# Side-chain chemistry at a nanobody interface with a bacterial etherase

A helix that displays hydrophobic side chains among charged ones poses a problem for a binder, which must cover the nonpolar surface without leaving the neighbouring charges deprived of both water and a partner. The site considered here has this character. It lies near the end of a sequence, possibly a single domain, from the N-acetylmuramic acid 6-phosphate etherase of Bacillota, and the binder is a nanobody.

Target sequence: MIKLGKVYGNLMVDLKPTNIKLLDRAVRIVIYATSASEETANKYIKLSGYNPKVAIVMIKTGVSREKAEELLSKGEGFVTKAIKVFEMLKD

Starting nanobody: EVQLQASGGGFVQPGGSLRLSCAASGATEDPDIAGWFRQAPGKEREFVSAILNDGDPFHYYADSVKGRFTISRDNSKNTVYLQMNSLRAEDTATYYCAWRLRSSRRRGYQYWGQGTQVTVSS

Co-folded model of the target and the binder:
């Protein structure tokens, strides 16, 4: 266990049965919000740092993780407002 | 066909105030987003502020104008306003209003006014 924990680090330690179910739900939320394929939703969940809101913004706007996080902050944590801020800034 | 008329620019000393107006004519639908942009000579056009057209209008400001400028909308007159307070020399620019239509299939604003000049100088 200690050897495997060190080799696989936080990923192995962080993957509890409840985290697997939460990850599946997060992917389903992204699919529902974006109509993306399961493959795309899984990809962006990982790219987002396992944050469904950030993943949805990245898919909807095409921006990087860092920019999506900025948009969410500007949108007061709401995905719909983050997307609207993005649309407001496009001239 | 929508036409936007921006007005209210002028000369003002630093610390002064101006109120810009953007009136629309020929509109057959409401905008989704109404915004203000500005461009100083030799610089790229930059975002100033925008407002959504809904029951709880969300508005947004560029960091450089936040706390000094206020965007507002009067739907009964198809007019968007920009109240500019505590003006600074760096606010000197031509100010353009713009509309994004709800029916638009592309990103960006579809209609633009001709601009109104704001000059902040001693």
């Amino acid at each position: 266990m200690i050897k495997l924990g060190k080799v696989y680090g936080n990923l192995m330690v962080d993957l509890k049965p409840t985290n697997i179910k939460l990850l599946d739900r997060a992917v389903r939320i992204v699919i529902y919000a974006t109509s993306a394929s399961e493959e795309t939703a899984n990809k962006y969940i990982k790219l987002s740092g396992y944050n469904p809101k950030v993943a949805i913004v990245m898919i909807k706007t095409g921006v990087s993780r860092e920019k999506a996080e900025e948009l969410l902050s500007k949108g007061e944590g709401f995905v719909t407002k983050a997307i609207k801020v993005f649309e407001m800034l496009k001239d | 066909e929508v036409q936007l008329q921006a007005s209210g620019g002028g000369f003002v000393q630093p610390g002064g105030s101006l109120r810009l107006s953007c009136a629309a004519s020929g509109a057959t639908e409401d905008p989704d987003i109404a915004g203000w942009f500005r461009q100083a000579p030799g610089k790229e056009r930059e975002f100033v502020s925008a407002i959504l057209n809904d029951g709880d209008p969300f508005h947004y400001y560029a960091d450089s104008v936040k706390g000094r400028f206020t965007i507002s909308r009067d739907n009964s007159k198809n007019t968007v306003y920009l109240q500019m307070n505590s003006l600074r020399a760096e606010d000197t620019a031509t100010y353009y209003c713009a509309w994004r239509l709800r029916s638009s299939r592309r990103r960006g604003y579809q209609y633009w006014g001709q601009g109104t000049q704001v000059t902040v100088s001693s």

All structures and binding outcomes are computed predictions, untested by experiment. Numbering is sequential along each chain and follows no antibody scheme. Residues belong to the binder unless identified as the target's. Each round alters the incumbent, the best design so far, and substitutions are carried forward only when the variant displaces it.

## CDR3 and target Glu87

Round 1 makes p.Arg100Tyr, p.Arg107Ile and p.Tyr109Trp. Both arginines form salt bridges with target Glu87, and Tyr109 hydrogen-bonds to the backbone of target Met88. The variant's predicted binding falls far short of the incumbent's. No reliable complex emerges, but removing both cationic partners of the glutamate is a plausible cost.

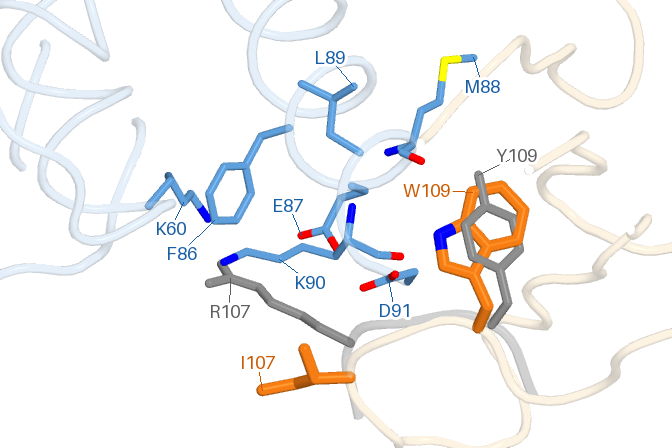
Substitutions p.Arg107Ile and p.Tyr109Trp are overlaid on the earlier pose, with old side chains gray, new ones orange, and target residues, including Glu87 and Met88, blue. Only one of the repeated predictions is pictured each time, with dashes for its possible hydrogen bonds; the text follows the consensus of the predictions, so the two can differ.

Round 2 combines p.Asp30Asn, p.Ala34Ser and p.Arg107His. The two CDR1 residues make no steady contact, whereas Arg107, besides its salt bridge, rests against target Phe86 and hydrogen-bonds to the backbone of target Lys60 and Thr61. With these substitutions, the binder is predicted to rank above the incumbent, and all three are carried forward. His107 touches target Phe86 and hydrogen-bonds to target Glu87, which also gains a bond from the Gly108 backbone, while Tyr60 loses target Val85. The shorter histidine may let the loop settle around the glutamate, although indirect help from CDR1 cannot be excluded.

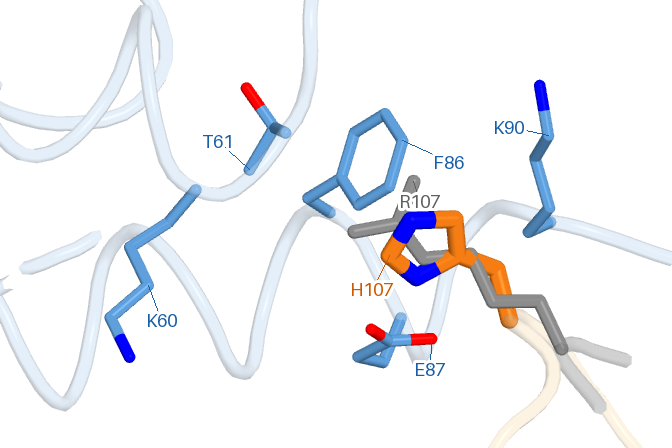
Substitution p.Arg107His is shown with target Lys60, Thr61, Phe86 and Glu87.

Round 3 introduces p.Arg100Val and p.His107Leu, replacing a salt-bridge partner and a hydrogen-bond partner of target Glu87. Bearing these substitutions, the binder is expected to bind much less strongly. Its placement is uncertain, and the likely difficulty is that neither aliphatic side chain can offer a carboxylate any polar interaction.

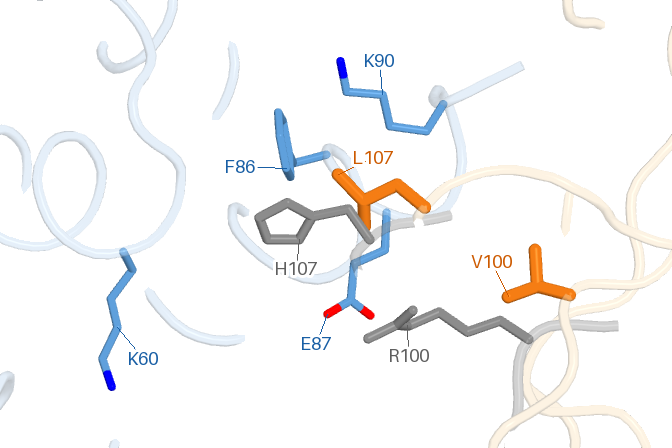
Substitutions p.His107Leu and p.Arg100Val appear beside target Phe86 and Glu87.

## CDR1 and CDR2 around target Met88

Round 4 makes p.Asp32Ile, p.Ile33Gln and p.Ala50Gly. Asp32 pairs with target Lys84, Ile33 lies against target Glu87 and Met88, and Ala50 touches the same methionine. The predicted outcome is a looser binder than the incumbent. Ile32 finds no steady partner, Gln33 hydrogen-bonds to the backbone of target Glu87, and Gly50 only grazes the methionine. The new bond apparently does not repay the lost ion pair and nonpolar cover.

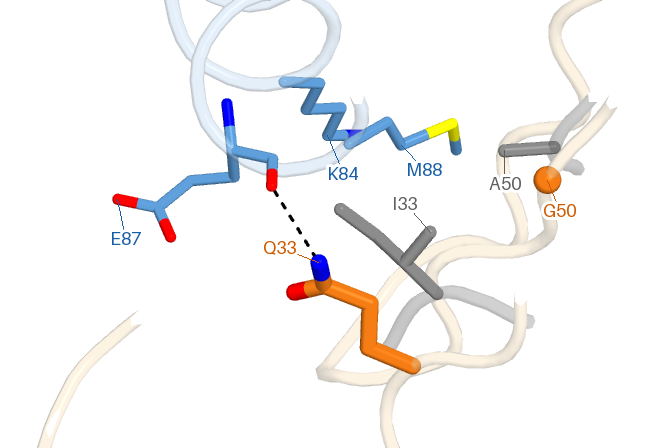
Substitutions p.Ile33Gln and p.Ala50Gly are shown with target Lys84, Glu87 and Met88.

Round 5 introduces p.Asp32Tyr, p.Ala50Met and p.Leu52Tyr. Asp32 and Ala50 meet target Lys84 and Met88 respectively, and Leu52 touches both. The variant shows much poorer predicted binding. It cannot be placed with confidence, perhaps because three larger side chains crowd the helix.

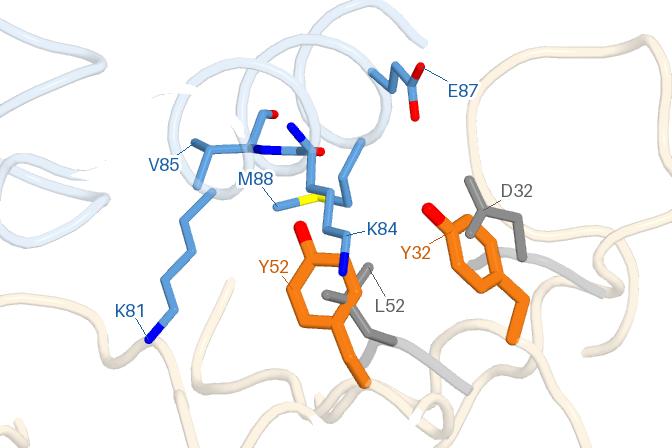
Substitutions p.Leu52Tyr and p.Asp32Tyr appear with target Lys81, Lys84 and Met88.

## The helix face and the target's tail

Round 6 combines p.Ile51Ser, p.Phe58Ile and p.Arg100Leu. Ile51 scarcely reaches target Met88, Phe58 spans target Lys81, Val85 and Met88, and Arg100 pairs with target Glu87. In computed binding, the variant underperforms the incumbent by a wide margin. Without a dependable model, the effects of losing the aromatic ring, the charge and the isoleucine cannot be separated.

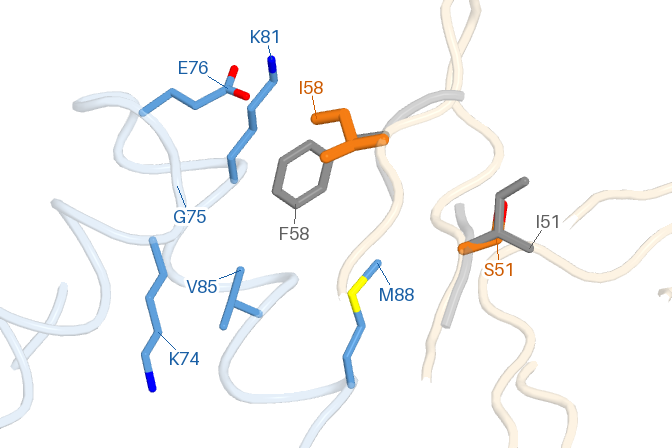
Substitutions p.Phe58Ile and p.Ile51Ser are overlaid on the earlier pose near target Lys81, Val85 and Met88.

Round 7 makes p.His107Val, p.Gly108Tyr and p.Tyr109Met. His107 and the Gly108 backbone hydrogen-bond to target Glu87, while Tyr109 lies on target Met88 and Lys90. With these substitutions, the binder is predicted to rank far below the incumbent. No convincing arrangement is found. Two polar side chains are gone, and replacing glycine may also restrict the turn that the loop can make.

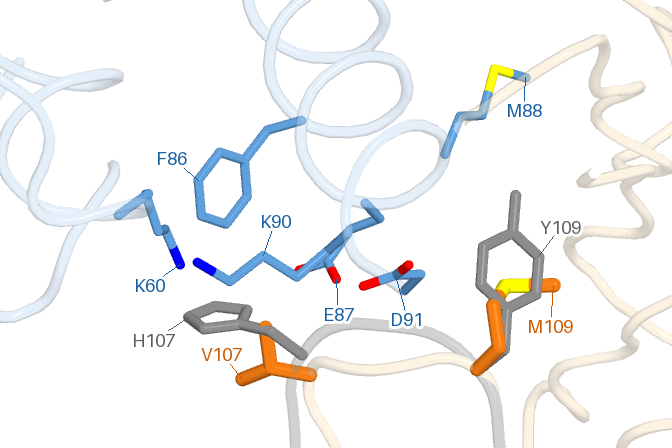
Substitutions p.His107Val and p.Tyr109Met are overlaid on the earlier pose near target Glu87, Met88 and Lys90.

Round 8 introduces p.Phe58Ile, p.His107Lys and p.Tyr109Asp. Both aromatic residues touch target Met88, and the histidine meets target Phe86 and Glu87. Bearing these substitutions, the binder is expected to bind far less strongly. The new contacts are uncertain, but removing both rings probably leaves the methionine poorly covered.

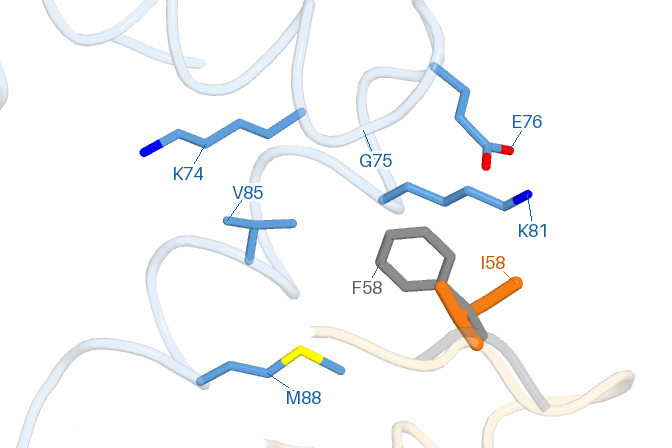
Substitution p.Phe58Ile is overlaid on the earlier pose beside target Lys81, Val85 and Met88.

Round 9 pairs p.Phe58Ala with p.Tyr109Asp, replacing the same two rings around target Met88 while retaining His107. The prediction is a far looser binder than the incumbent. The nanobody adopts a different pose, with Ala58 against target Arg25 and Asp109 lacking a steady partner. This suggests that one or both rings help to locate it on the helix.

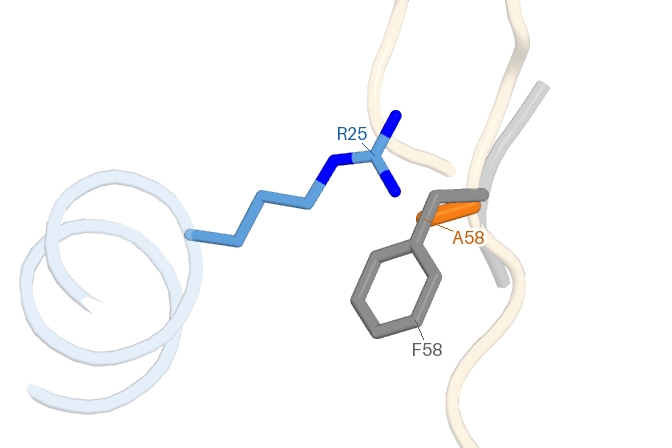
Substitution p.Phe58Ala is shown near target Arg25, with the old binder overlaid on the new pose.

Round 10 makes p.Asp32Lys and p.Phe58Met, reversing the charge that faces target Lys84 and replacing the ring on target Lys81, Val85 and Met88. The variant shows essentially unchanged predicted binding, so the incumbent stays. Lys32 forms a salt bridge with target Glu87, which also gains a hydrogen bond from Ser103 but loses its polar links to Arg100 and His107. Met58 lies along target Lys81, Lys84 and Met88. A long, flexible hydrophobe seems able to stand in for the ring, at least alongside Lys32.

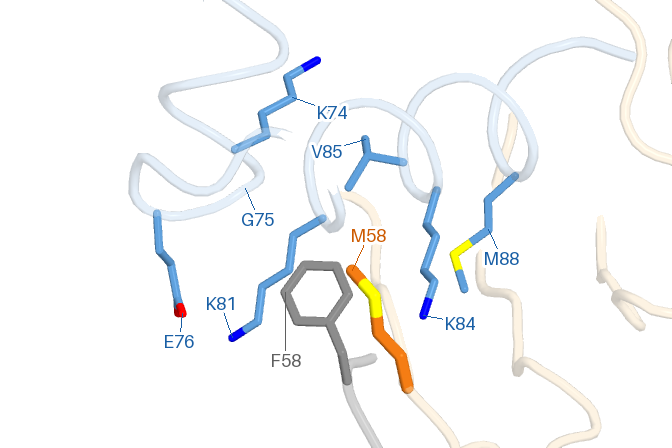
Substitution p.Phe58Met appears with target Lys81, Lys84, Val85 and Met88.

Round 11 combines p.Arg100Lys and p.Tyr109Trp, altering the cation paired with target Glu87 and the ring on target Met88 and Lys90. The variant's modelled binding falls far below the incumbent's. Lys100 touches the glutamate without a salt bridge, and Trp109 keeps its contacts with target Met88 but loses target Lys90. Ile33 and His107 also stop packing against the glutamate, and Phe37 leaves target Asp91. New contacts, including a salt bridge from Asp56 to target Lys81, do not compensate, which suggests that shape matters here beyond charge or aromaticity.

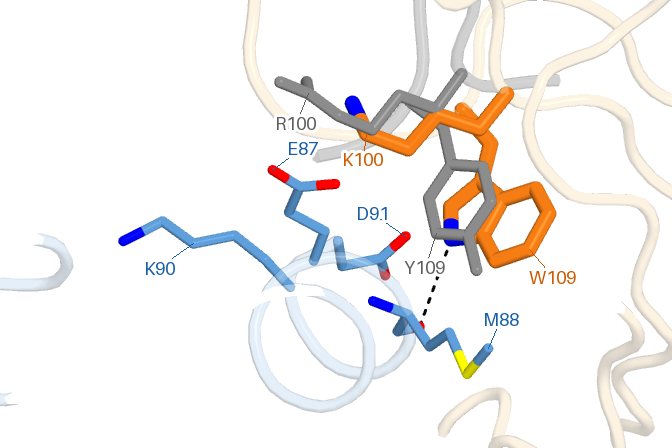
Substitutions p.Tyr109Trp and p.Arg100Lys are shown with target Glu87, Met88, Lys90 and Asp91.

Round 12 introduces p.Phe58Leu and p.Tyr109Gln at the two rings flanking target Met88. With this pair, the binder is expected to rank far below the incumbent. No trustworthy pose results. Leucine remains hydrophobic and glutamine can still donate a hydrogen bond, so the missing property may be reach or breadth of surface.

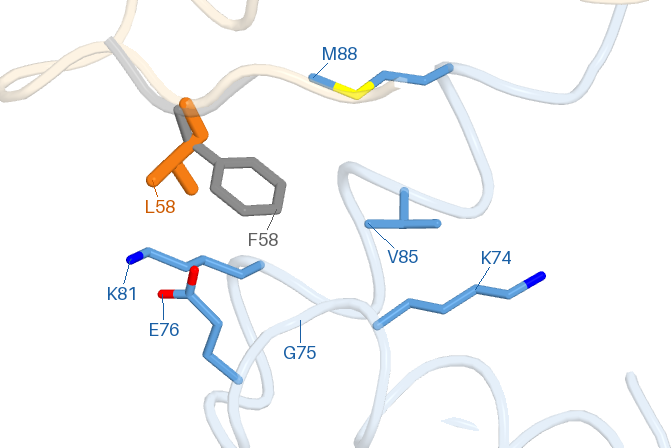
Substitution p.Phe58Leu is overlaid on the earlier pose near target Lys81, Val85 and Met88.

Round 13 makes p.Phe58Val, p.Arg100Asn and p.Gly108Trp. Phe58 covers the helix around target Val85, and the other two residues engage target Glu87. Bearing these substitutions, the binder is predicted to bind much less strongly. Its position is unresolved, but it may lose contact at the two shortened side chains while struggling to accommodate the tryptophan.

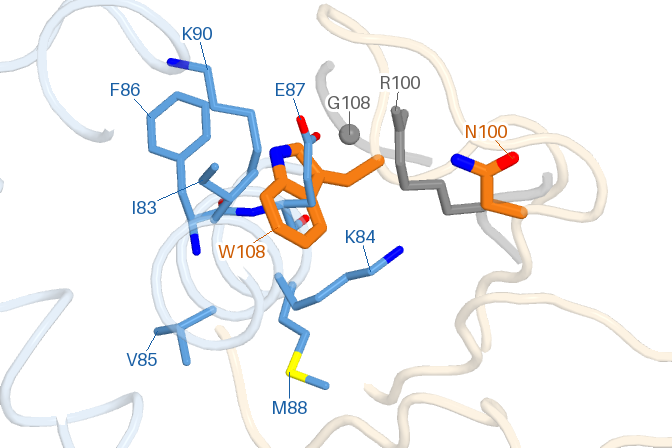
Substitutions p.Gly108Trp and p.Arg100Asn are overlaid on the earlier pose near target Phe86, Glu87 and Lys90.

## The charged flank of the helix and its neighbours

Round 14 pairs p.Arg100Lys with p.Gly108Tyr, at positions that give target Glu87 a salt bridge and a backbone hydrogen bond. The computed outcome is a looser binder than the incumbent. Lys100 again touches the glutamate without pairing, and Tyr108 merely brushes target Lys90 and Asp91. The glutamate thus loses two polar partners and now lies close to Asp32, probably adding repulsion between like charges.

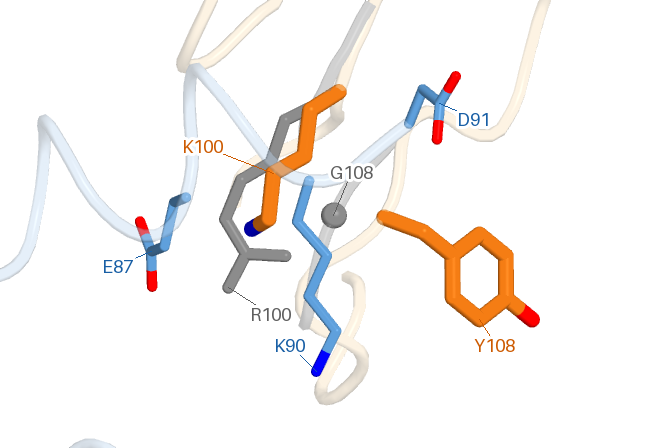
Substitutions p.Arg100Lys and p.Gly108Tyr appear with target Glu87, Lys90 and Asp91.

Round 15 combines p.Asp32Lys and p.Leu52Asp. Asp32 forms the salt bridge with target Lys84, and Leu52 rests on target Lys84 and Met88. The variant shows better predicted binding and becomes the incumbent. Asp52 takes over the salt bridge, while Lys32 has no steady contact. Phe58 gains target Lys84 and Tyr60 gains target Val85 and Met88, although Arg100 and His107 lose their polar links to target Glu87. Pairing the lysine from position 52 may seat CDR2 better while removing an acid from the glutamate's vicinity, but neither substitution is tested alone.

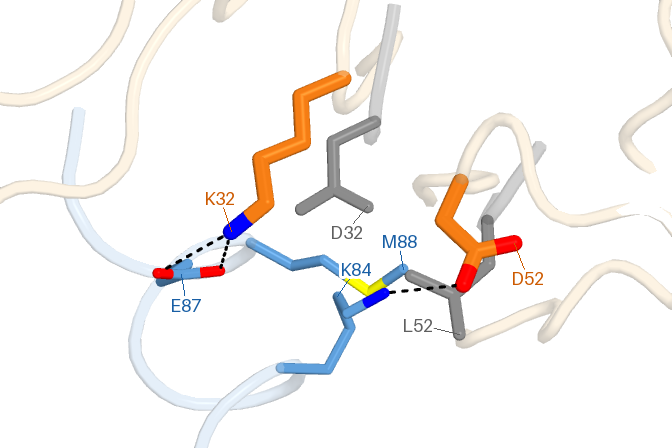
Substitutions p.Leu52Asp and p.Asp32Lys are shown with target Lys84, Glu87 and Met88.

Round 16 makes p.Ile33Ala and p.Asp52Leu. Ile33 lies against target Glu87 and Met88, and Asp52 pairs with target Lys84. In predicted binding, the variant greatly underperforms the incumbent. Ala33 makes no steady contact, Leu52 touches target Lys84 and Met88 with no charge to offer, and Arg100 and Ser103 lose their hold on target Glu87. Lost packing and the lost ion pair may both contribute.

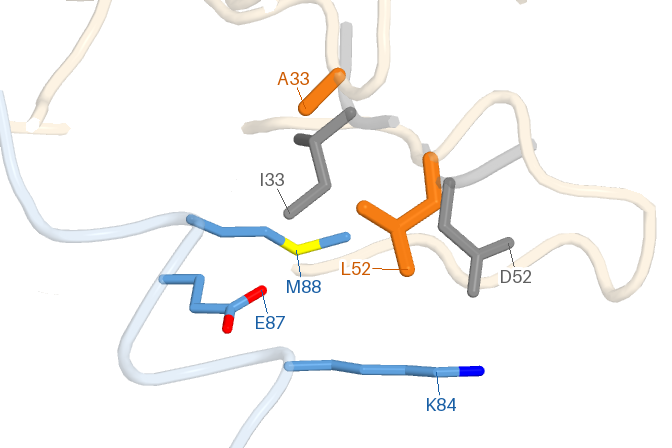
Substitutions p.Asp52Leu and p.Ile33Ala appear beside target Lys84, Glu87 and Met88.

Round 17 introduces p.Gly108Arg and p.Tyr109Arg. In this incumbent, Gly108 only skims target Lys90 and Asp91, while Tyr109 packs against both and retains its contacts with target Met88. With two new arginines, the binder is predicted to rank far below the incumbent. No reliable geometry is available, but the loss of the ring and the added positive charge near target Lys90 are plausible causes.

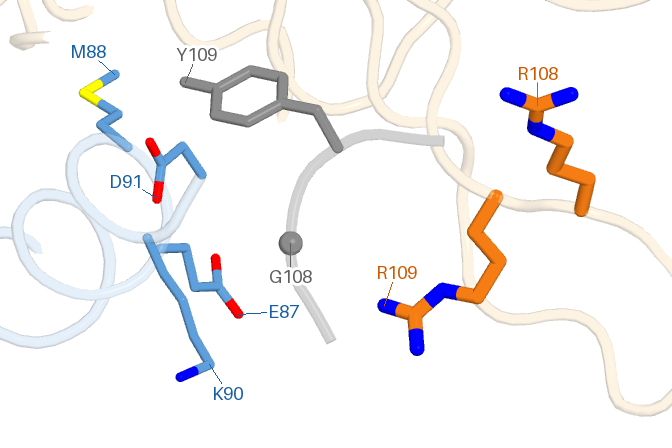
Substitutions p.Tyr109Arg and p.Gly108Arg are overlaid on the earlier pose near target Met88, Lys90 and Asp91.

Round 18 combines p.Lys32Asp, p.Ile33Asn and p.Arg105Gly. Lys32 has no steady partner, Ile33 touches target Glu87 and Met88, and Arg105 rests on target Lys60 and Thr61. Bearing these substitutions, the binder is expected to bind less strongly. Asn33 keeps only the methionine contact, and neither Asp32 nor Gly105 steadily engages the target. Arg100 and His107 regain their polar links to target Glu87 as Ser103 loses its own, an exchange that apparently cannot offset the reduced packing.

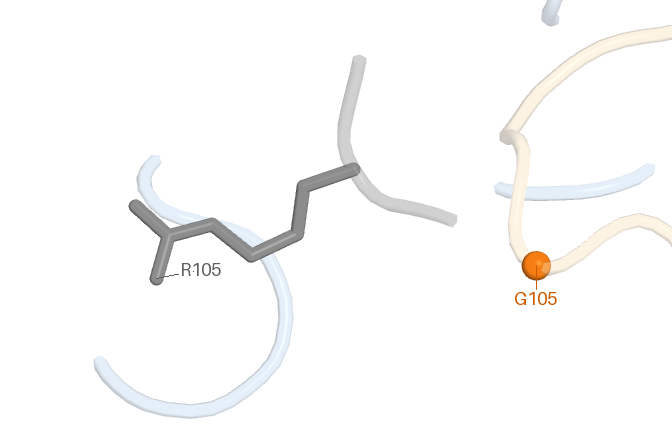
Substitution p.Arg105Gly is shown with the old binder overlaid on the new pose.

## The interface as a whole

The best design is the round 15 variant, which carries p.Asp30Asn, p.Asp32Lys, p.Ala34Ser, p.Leu52Asp and p.Arg107His. It is predicted to bind better than the starting nanobody, with moderate confidence in the modelled interface.

Final nanobody: EVQLQASGGGFVQPGGSLRLSCAASGATENPKISGWFRQAPGKEREFVSAIDNDGDPFHYYADSVKGRFTISRDNSKNTVYLQMNSLRAEDTATYYCAWRLRSSRRHGYQYWGQGTQVTVSS

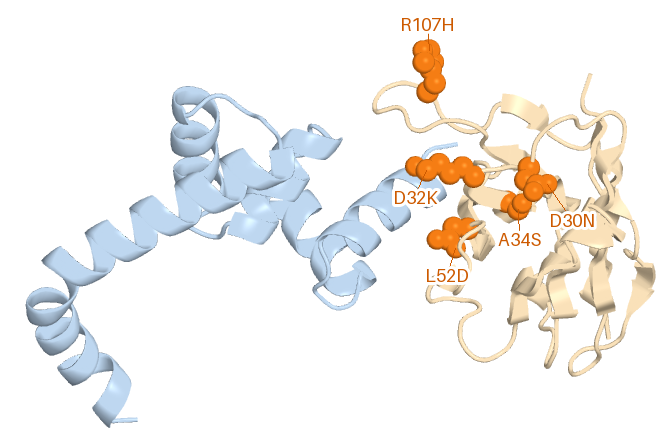
The whole final complex is shown with the target pale blue, the binder pale orange, and side chains that differ from the start as orange spheres.

The predictions favor a nonpolar enclosure for target Met88, built from Ile33, Phe47, Ala50, Phe58, Tyr60 and Tyr109, with complementary polar groups at its rim. Asp52 pairs with target Lys84, and Arg100 and Ser103 meet target Glu87, while Arg105 lies on target Lys60 and Thr61. Framework Arg45 pairs with target Asp91 alongside Phe37 and Trp112, although these positions are never varied.

Because every round changes several residues, individual preferences remain inferences. The models favor isoleucine at 33, an acid at 52 together with lysine at 32, phenylalanine or perhaps methionine at 58, histidine at 107, glycine at 108 and tyrosine at 109. They also favor arginine at 100, possibly for its shape, since the best design lacks its salt bridge and yet every variant replacing it fares worse. They disfavor shorter or polar residues at 33, short or branched aliphatic residues at 58, aliphatic replacements at 100 and 107, bulk at 108, and simultaneous enlargement of positions 32, 50 and 52.